# Binding a Holliday junction resolvase with a helical minibinder

The starting design is a 93-residue minibinder that lays two helices and a loop against a Holliday junction resolvase.

Target sequence: MAMRGYYGEKRRINEMRKAGWIGFRLTGTVGDLSYGADVVFLRRNPFNGEIEVRIEQIKFTSKDVYYFDKRARSEWKRLRKLSEKLKIPCYFVVYFKNKGKVVLKVNGEPPKSVRL

Starting binder: MSEDDELSDEALKRLISMLKDILAEILRALYENGDFLSKEESKALISEVAERVLKRHGINASVDEIFDKDFGDAALAYYKREREKYKRRREKQ

Predicted complex (target, then binder):
Amino acid sequence: MAMRGYYGEKRRINEMRKAGWIGFRLTGTVGDLSYGADVVFLRRNPFNGEIEVRIEQIKFTSKDVYYFDKRARSEWKRLRKLSEKLKIPCYFVVYFKNKGKVVLKVNGEPPKSVRL
Amino acid sequence: MSEDDELSDEALKRLISMLKDILAEILRALYENGDFLSKEESKALISEVAERVLKRHGINASVDEIFDKDFGDAALAYYKREREKYKRRREKQ
């Protein structure tokens, strides 16, 4: 359905808000600042007062398994580059309809697939 | 294209800097004024601060085009939690 990715993003934002983060989606092109459907989370670090940034790519599937196809692998590699260059934690989050989610910290190579 | 990596890197640094500034400046503005503002006034202040930061970073887009429509409510709720933490630290010192 057209709302599948959007629904997963809103669900994740609500969950992370309860965990003390402000979350919002970066959409469209803003000059050369566009990152597609990435979701950004911010919070103030309670120990040093600095602002922490966390970036997530969020997927939603009705299947029992999520396969990292060519597009997903490309998105993983982009987030890995962000994480390495900017020292910002990045995650790939997959929601399985009516079940749960898998949260993958982005480093190294993506798995071929994930399931609950 | 390989040059996208260099432009993306500089753009990414600007994006991260802008995002950090937005939260930091919103918290500062609300800390200075928030006890005297209604909910509607606080959300307007949040929008004003965010627009100012966007313009300062050269971003020709509105807050509503970039951020979730719930951003104002989320930022205000976040400020209230941070205000409580700040009050507790002051009482300990």

In the binder's first helix, L12 and I16 meet the target's helical residue L86, while L19, K20 and L23 cover a sheet bearing target F24, V40, L42 and I51. Binder D9 forms a salt bridge with target K85. Binder loop residues I66 and F67 reach target V30 and F24, and F71, A74 and Y78 of the third helix gather around target I22.

All structures and binding effects here are model predictions, not experimental findings. Each variant edits the current lead, the best binder so far, beginning with the starting design.

## 1. Positions 59 and 61

In the I59->V + A61->I variant, predicted recognition of the target is poorer than in the current lead. Both edits lie in a loop. I59 grazes target V30, but the shorter valine does not, and position 61 makes no lasting contact either way. The binder shifts and I66 also leaves target V30, suggesting that the loop's hold is easily disturbed.

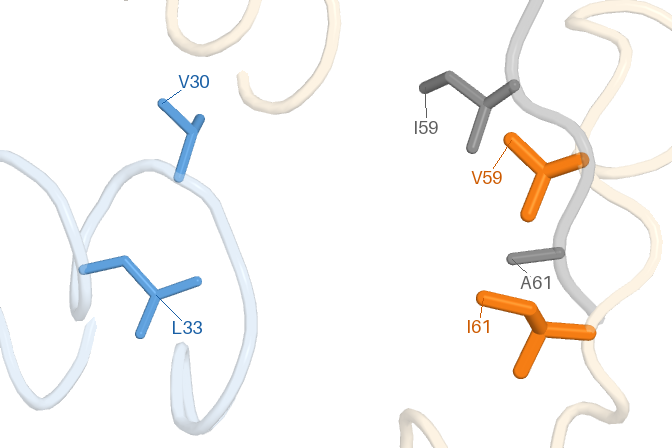
I59->V + A61->I near target V30 and L33, with old side chains gray, new ones orange and target residues blue. Only one of the repeated predictions is pictured each time, with dashes for its possible hydrogen bonds; the text counts only contacts that most of the models share.

## 2. Positions 66 and 78

Following I66->P + Y78->L, the binder is expected to bind less tightly. Proline gives up the loop's contact with target V30, and the binder repositions. Y78 lies against target I22 and R43 and hydrogen-bonds to the backbone of R44, whereas leucine, lacking both ring and hydroxyl, only skims that area. Either loss could matter.

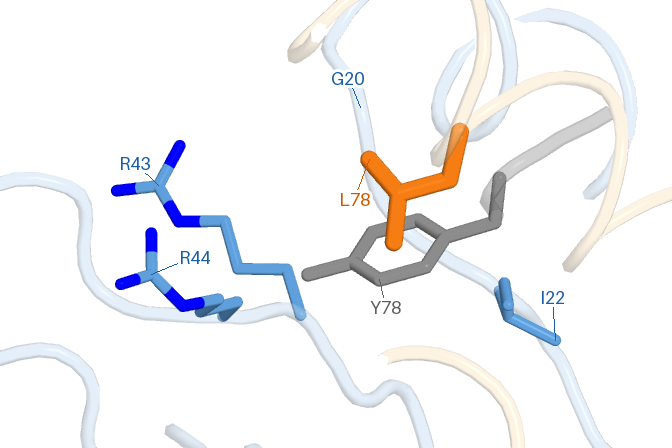
Y78->L beside target G20, I22, R43 and R44.

## 3. Positions 19 and 27

Set against the current lead, L19->K + L27->V proves far inferior in modelled binding. No reliable arrangement of the complex emerges. L19 normally rests on target F24, V40 and L42, where burying a charged lysine would be costly. That seems a likelier cause than shortening L27, which only brushes target R44.

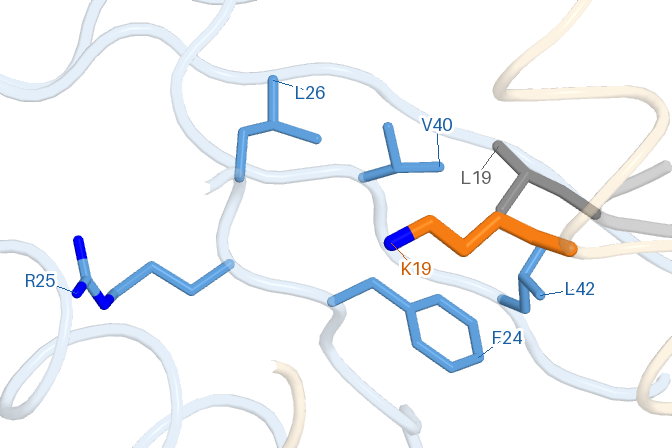
L19->K with target F24, V40 and L42.

## 4. Positions 13, 16, 23 and 89

Carrying K13->T + I16->V + L23->D + R89->L, the binder is severely impaired in predicted binding. Again it cannot be placed with confidence. Aspartate plausibly clashes with the nonpolar setting of L23, among target I22, L42 and I51. However, the edits at 13 and 16 also shorten side chains that meet target L86, so the cause may be shared.

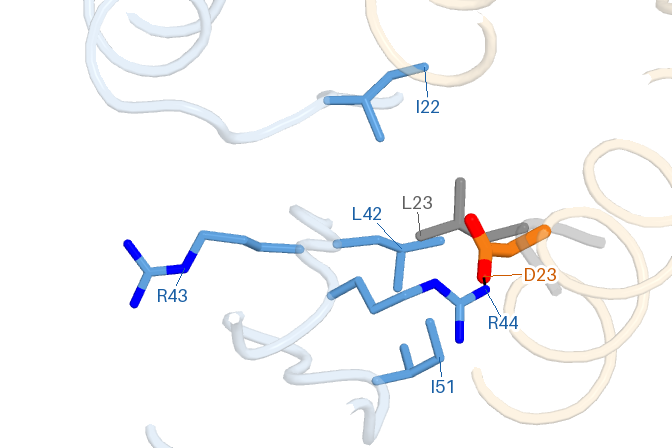
L23->D among target I22, L42, R43 and I51.

## 5. Positions 15, 23, 65 and 70

With L15->F + L23->I + E65->T + D70->S, computed recognition is much poorer. The binder shifts, and position 15 trades target L33 for L26. I23 keeps target I22 and reaches F24, but leaves L42, R43 and I51, hinting that shape matters here as well as hydrophobicity. The two loop edits remove only marginal contacts.

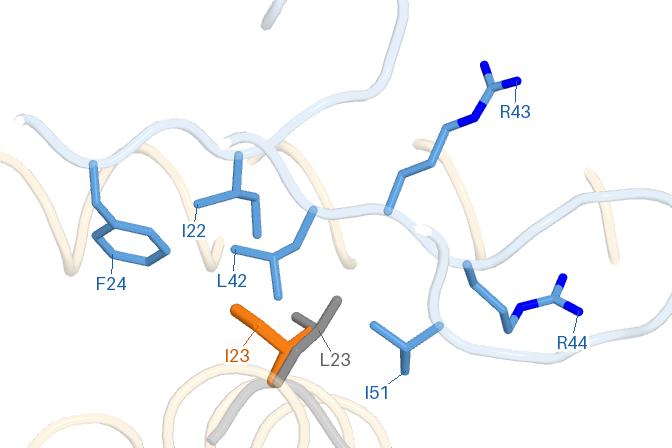
L23->I with target I22, F24, L42 and I51.

## 6. Positions 59 and 75

After I59->L + A75->S, the binder is predicted to bind far less tightly. Position 59 loses its light touch on target V30, while serine, like alanine, just reaches target I22. Such small differences hardly explain the result, although the binder moves and F71 comes away from target I22.

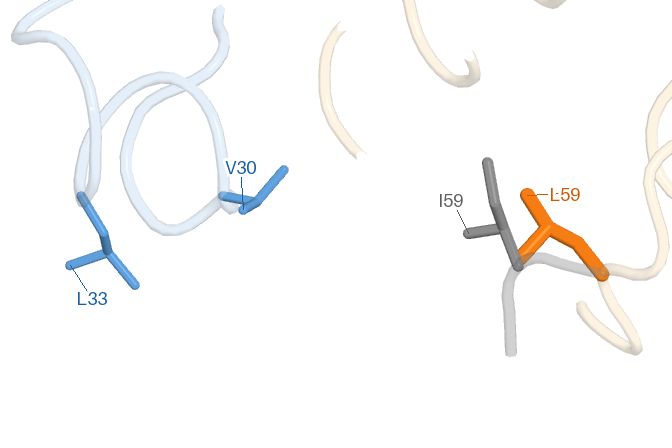
I59->L near target V30 and L33.

## 7. Positions 27 and 85

Compared with the current lead, L27->K + K85->E shows greatly inferior predicted binding. Neither new residue engages the target. Lysine at 27 may be repelled by target R44, which leucine grazes. As the binder shifts, I16, K20 and L23 lose target I88, V53 and R43, respectively.

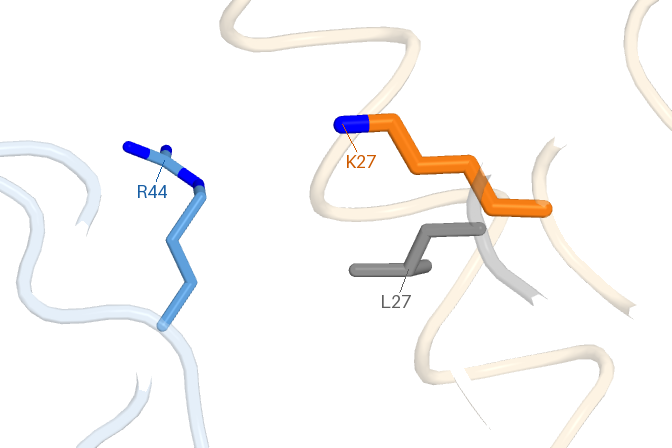
L27->K near target R44.

## 8. Positions 14, 15, 61 and 74

Bearing R14->E + L15->I + A61->I + A74->Q, the binder is impaired in modelled binding. Position 15 moves from target L33 to V30, and L12 loses target L86. A74 fits against target I22, whereas the larger, polar glutamine touches it only loosely, perhaps a poor exchange on a nonpolar surface. Positions 14 and 61 offer little contact.

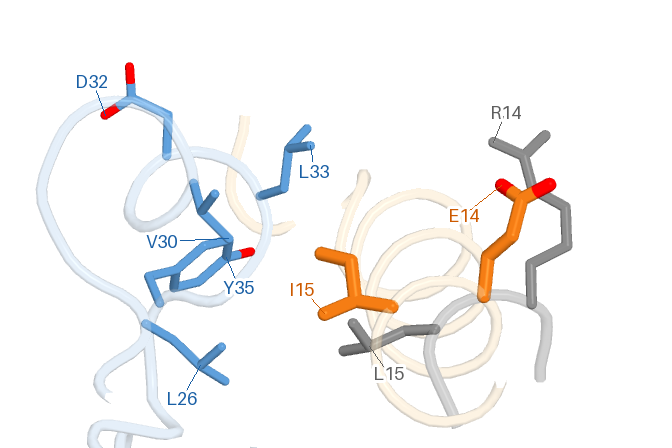
R14->E + L15->I near target V30, D32 and L33.

## 9. Positions 12 and 13

In the L12->F + K13->E variant, predicted recognition about equals that of the current lead. Phenylalanine keeps target L82 and L86 and extends to V30, G31, Y35 and I55. Glutamate meets target L86 as lysine does. The binder shifts, however, parting I16 from target I88 and I66 from target V30, so gains and losses may cancel. The starting design remains the lead.

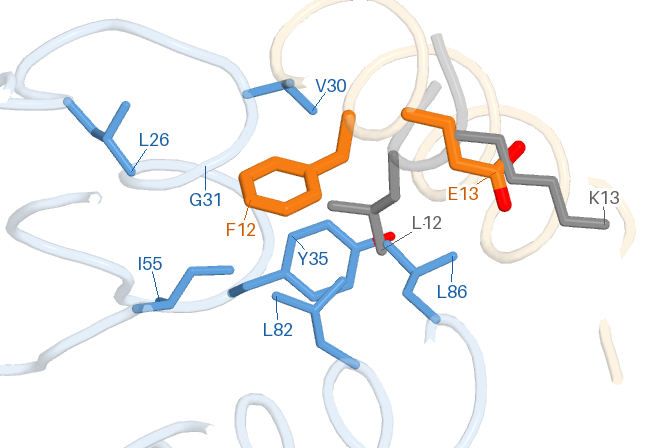
L12->F + K13->E with target V30, Y35, I55, L82 and L86.

## 10. Positions 6, 9, 75 and 86

Following E6->P + D9->E + A75->M + Y86->M, the binder is expected to bind more tightly. E9 lacks the salt bridge of D9, but its longer chain lies along target K85 and L86. M75 reaches target I22 and F24, plausibly filling nonpolar space that alanine leaves open. P6 and M86 make no lasting contact.

In the shifted complex, D68 pairs with target R25, while I66 and F71 lose target V30 and I22. No edit can be credited alone, and all four pass into the new lead.

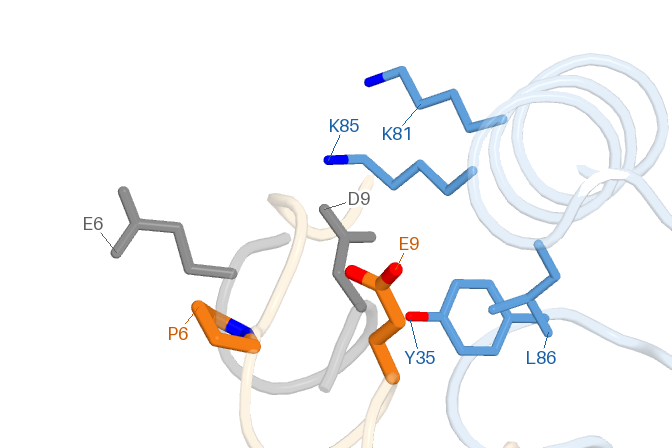
E6->P + D9->E near target Y35, K81, K85 and L86.

## 11. Positions 11, 19, 20 and 81

Against this new lead, A11->M + L19->W + K20->M + R81->H is far inferior in computed binding. M20 keeps lysine's partners, and positions 11 and 81 have at most faint contacts. W19 retains target F24 but exchanges L42 for L26 and V40, while I16 loses target V53. The bulky ring may crowd the helix's fit on the sheet.

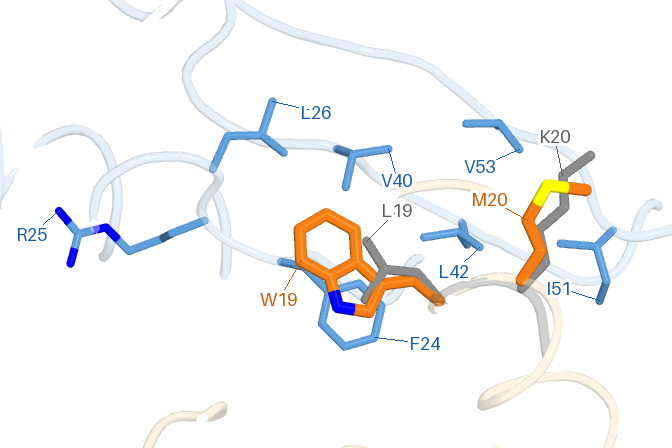
L19->W + K20->M over target F24, L26, V40, L42, I51 and V53.

## 12. Positions 4, 9, 20 and 90

Carrying D4->G + E9->A + K20->T + R90->H, the binder is impaired in predicted binding. Glycine removes a salt bridge to target K85, and alanine no longer reaches target L86. Threonine keeps target I51 but not L42 or V53, suggesting that lysine's long hydrocarbon stem is useful. D68 also loses its pairing with target R25.

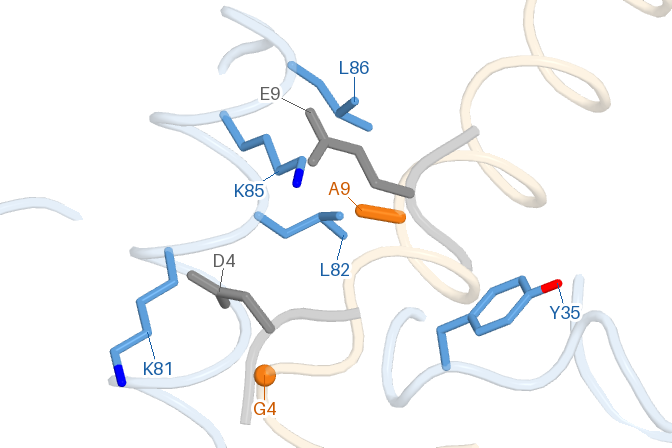
D4->G + E9->A near target K81, K85 and L86.

## 13. Positions 8, 13, 67 and 89

With S8->K + K13->F + F67->E + R89->K, modelled recognition is much poorer. K8 trades a hydrogen bond to target S34 for contact with V30, while F13 still meets target L86. Glutamate at 67 abandons target F24, and losing that aromatic contact may be especially costly. Elsewhere, L23 leaves target I22 and the D68 salt bridge disappears.

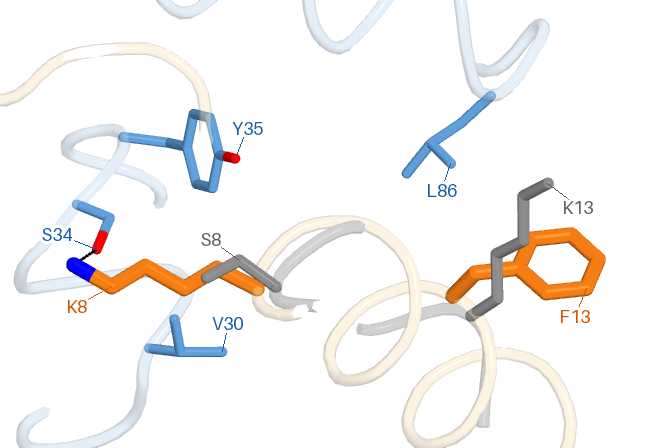
S8->K + K13->F near target V30, S34 and L86.

## 14. Positions 9 and 77

After E9->Q + A77->L, the binder is expected to bind about as tightly as the current lead. Glutamine stays against target K85, though not L86, and leucine just grazes target R17. A negative charge at position 9 therefore seems dispensable. Neither edit is carried forward.

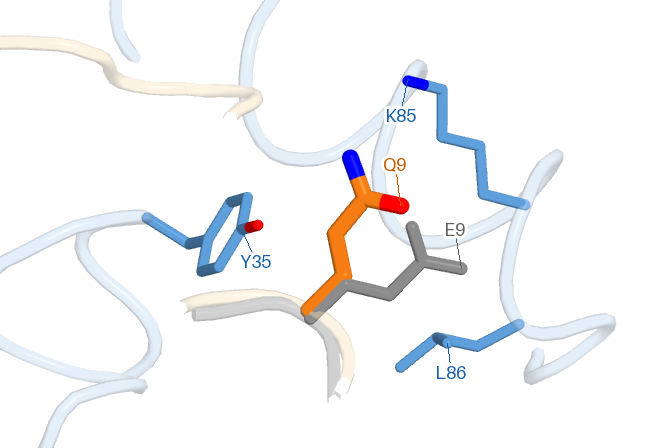
E9->Q beside target Y35, K85 and L86.

## 15. Positions 8, 23, 70 and 81

Beside the current lead, S8->D + L23->H + D70->I + R81->D is inferior in predicted binding. D8 preserves the hydrogen bond to target S34, and D81 pairs with target R17. H23 keeps leucine's partners but brings polarity among them. I70 gives up a salt bridge to target K10 and settles on F24, which binder F67 vacates. With the D68 salt bridge also gone, the losses apparently outweigh the gains.

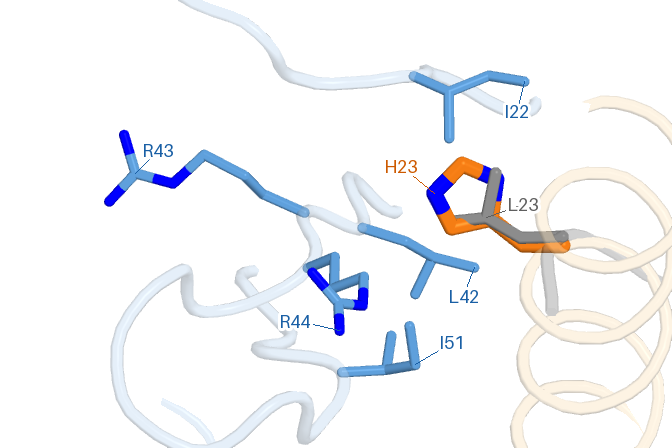
L23->H among target I22, L42 and I51.

## 16. Positions 5, 15, 23 and 81

Bearing D5->V + L15->R + L23->Q + R81->Q, the binder is severely impaired in computed binding. R15 loosens the contact with target T29, and Q23 loses target I51. Replacing these leucines with polar residues probably outweighs the new hydrogen bond from Q81 to the backbone of target R17. V5 loses only a faint touch on target Y35.

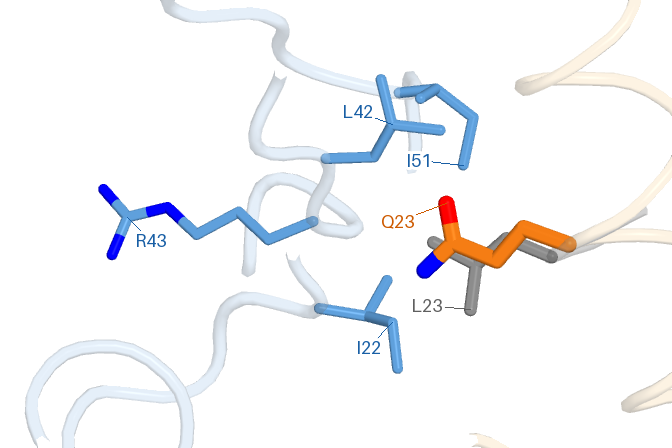
L23->Q with target I22, L42, R43 and I51.

## 17. Positions 81 and 85

In the R81->Q + K85->V variant, predicted recognition improves over the current lead. R81 only skims target R17, K18 and G20, whereas glutamine hydrogen-bonds to the backbone of K18. Position 85 makes no lasting contact. Both edits remove positive charge, which may suit this basic region, but their contributions are not separated. Both are carried into the new lead.

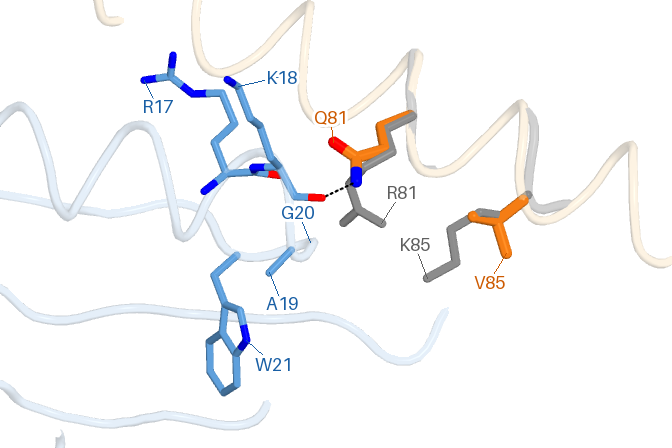
R81->Q + K85->V near target R17, K18 and G20.

## 18. Positions 3, 8, 20 and 82

Following E3->L + S8->T + K20->A + E82->D, the binder is expected to bind less tightly. L3 touches target R78 but cannot form glutamate's salt bridge, and T8 loses the hydrogen bond to target S34. A20 falls short of target L42, while D82 keeps its pairing with target R44 but loses P46. The salt bridges from D68 and D70 also vanish, so the cost is probably distributed.

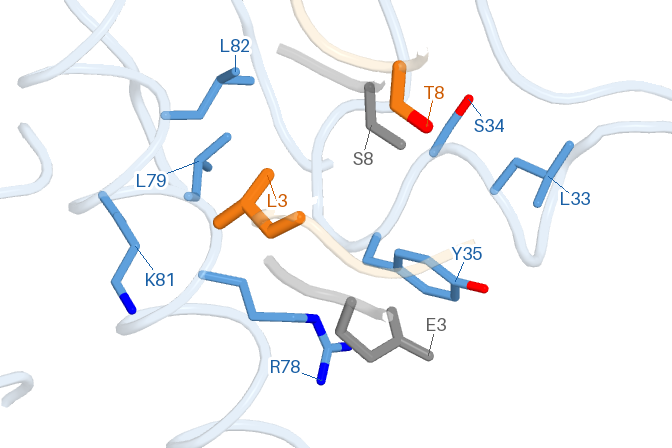
E3->L + S8->T near target S34, R78 and K81.

## The final design

Variant 17 is the best overall, combining E6->P + D9->E + A75->M + R81->Q + K85->V + Y86->M. Its interface is modelled with confidence, and its predicted binding is far better than that of the starting design.

Final binder: MSEDDPLSEEALKRLISMLKDILAEILRALYENGDFLSKEESKALISEVAERVLKRHGINASVDEIFDKDFGDAMLAYYKQEREVMKRRREKQ

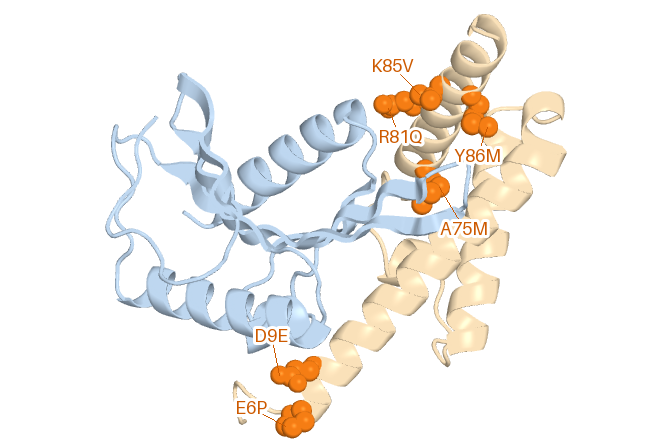
The final complex, with the target pale blue, the binder pale orange and side chains that differ from the start as orange spheres.

## What this target wants

Because the edits come in groups, preferences at single positions are inferences. The predictions favor a nonpolar core on the target's sheet, with binder L19, F67 and F71 on target F24, and L23, M75 and Y78 on target I22. Binder I16 covers target V53, the long stem of K20 spans target L42 and I51, and leucine or phenylalanine at 12 meets target L82 and L86.

At the rim, they favor acidic binder residues at 3, 4, 68, 70 and 82, facing target R78, K81, R25, K10 and R44. Binder S8, Y78 and Q81 supply hydrogen bonds to target S34 and the backbones of R44 and K18.

The predictions argue against charge or great bulk at binder position 19, replacing the leucines at 15 and 23, shortening K20, and removing the rings at 67 and 78. They also counsel care with lightly engaged positions such as 27 and 59, where edits accompany shifts of the whole binder.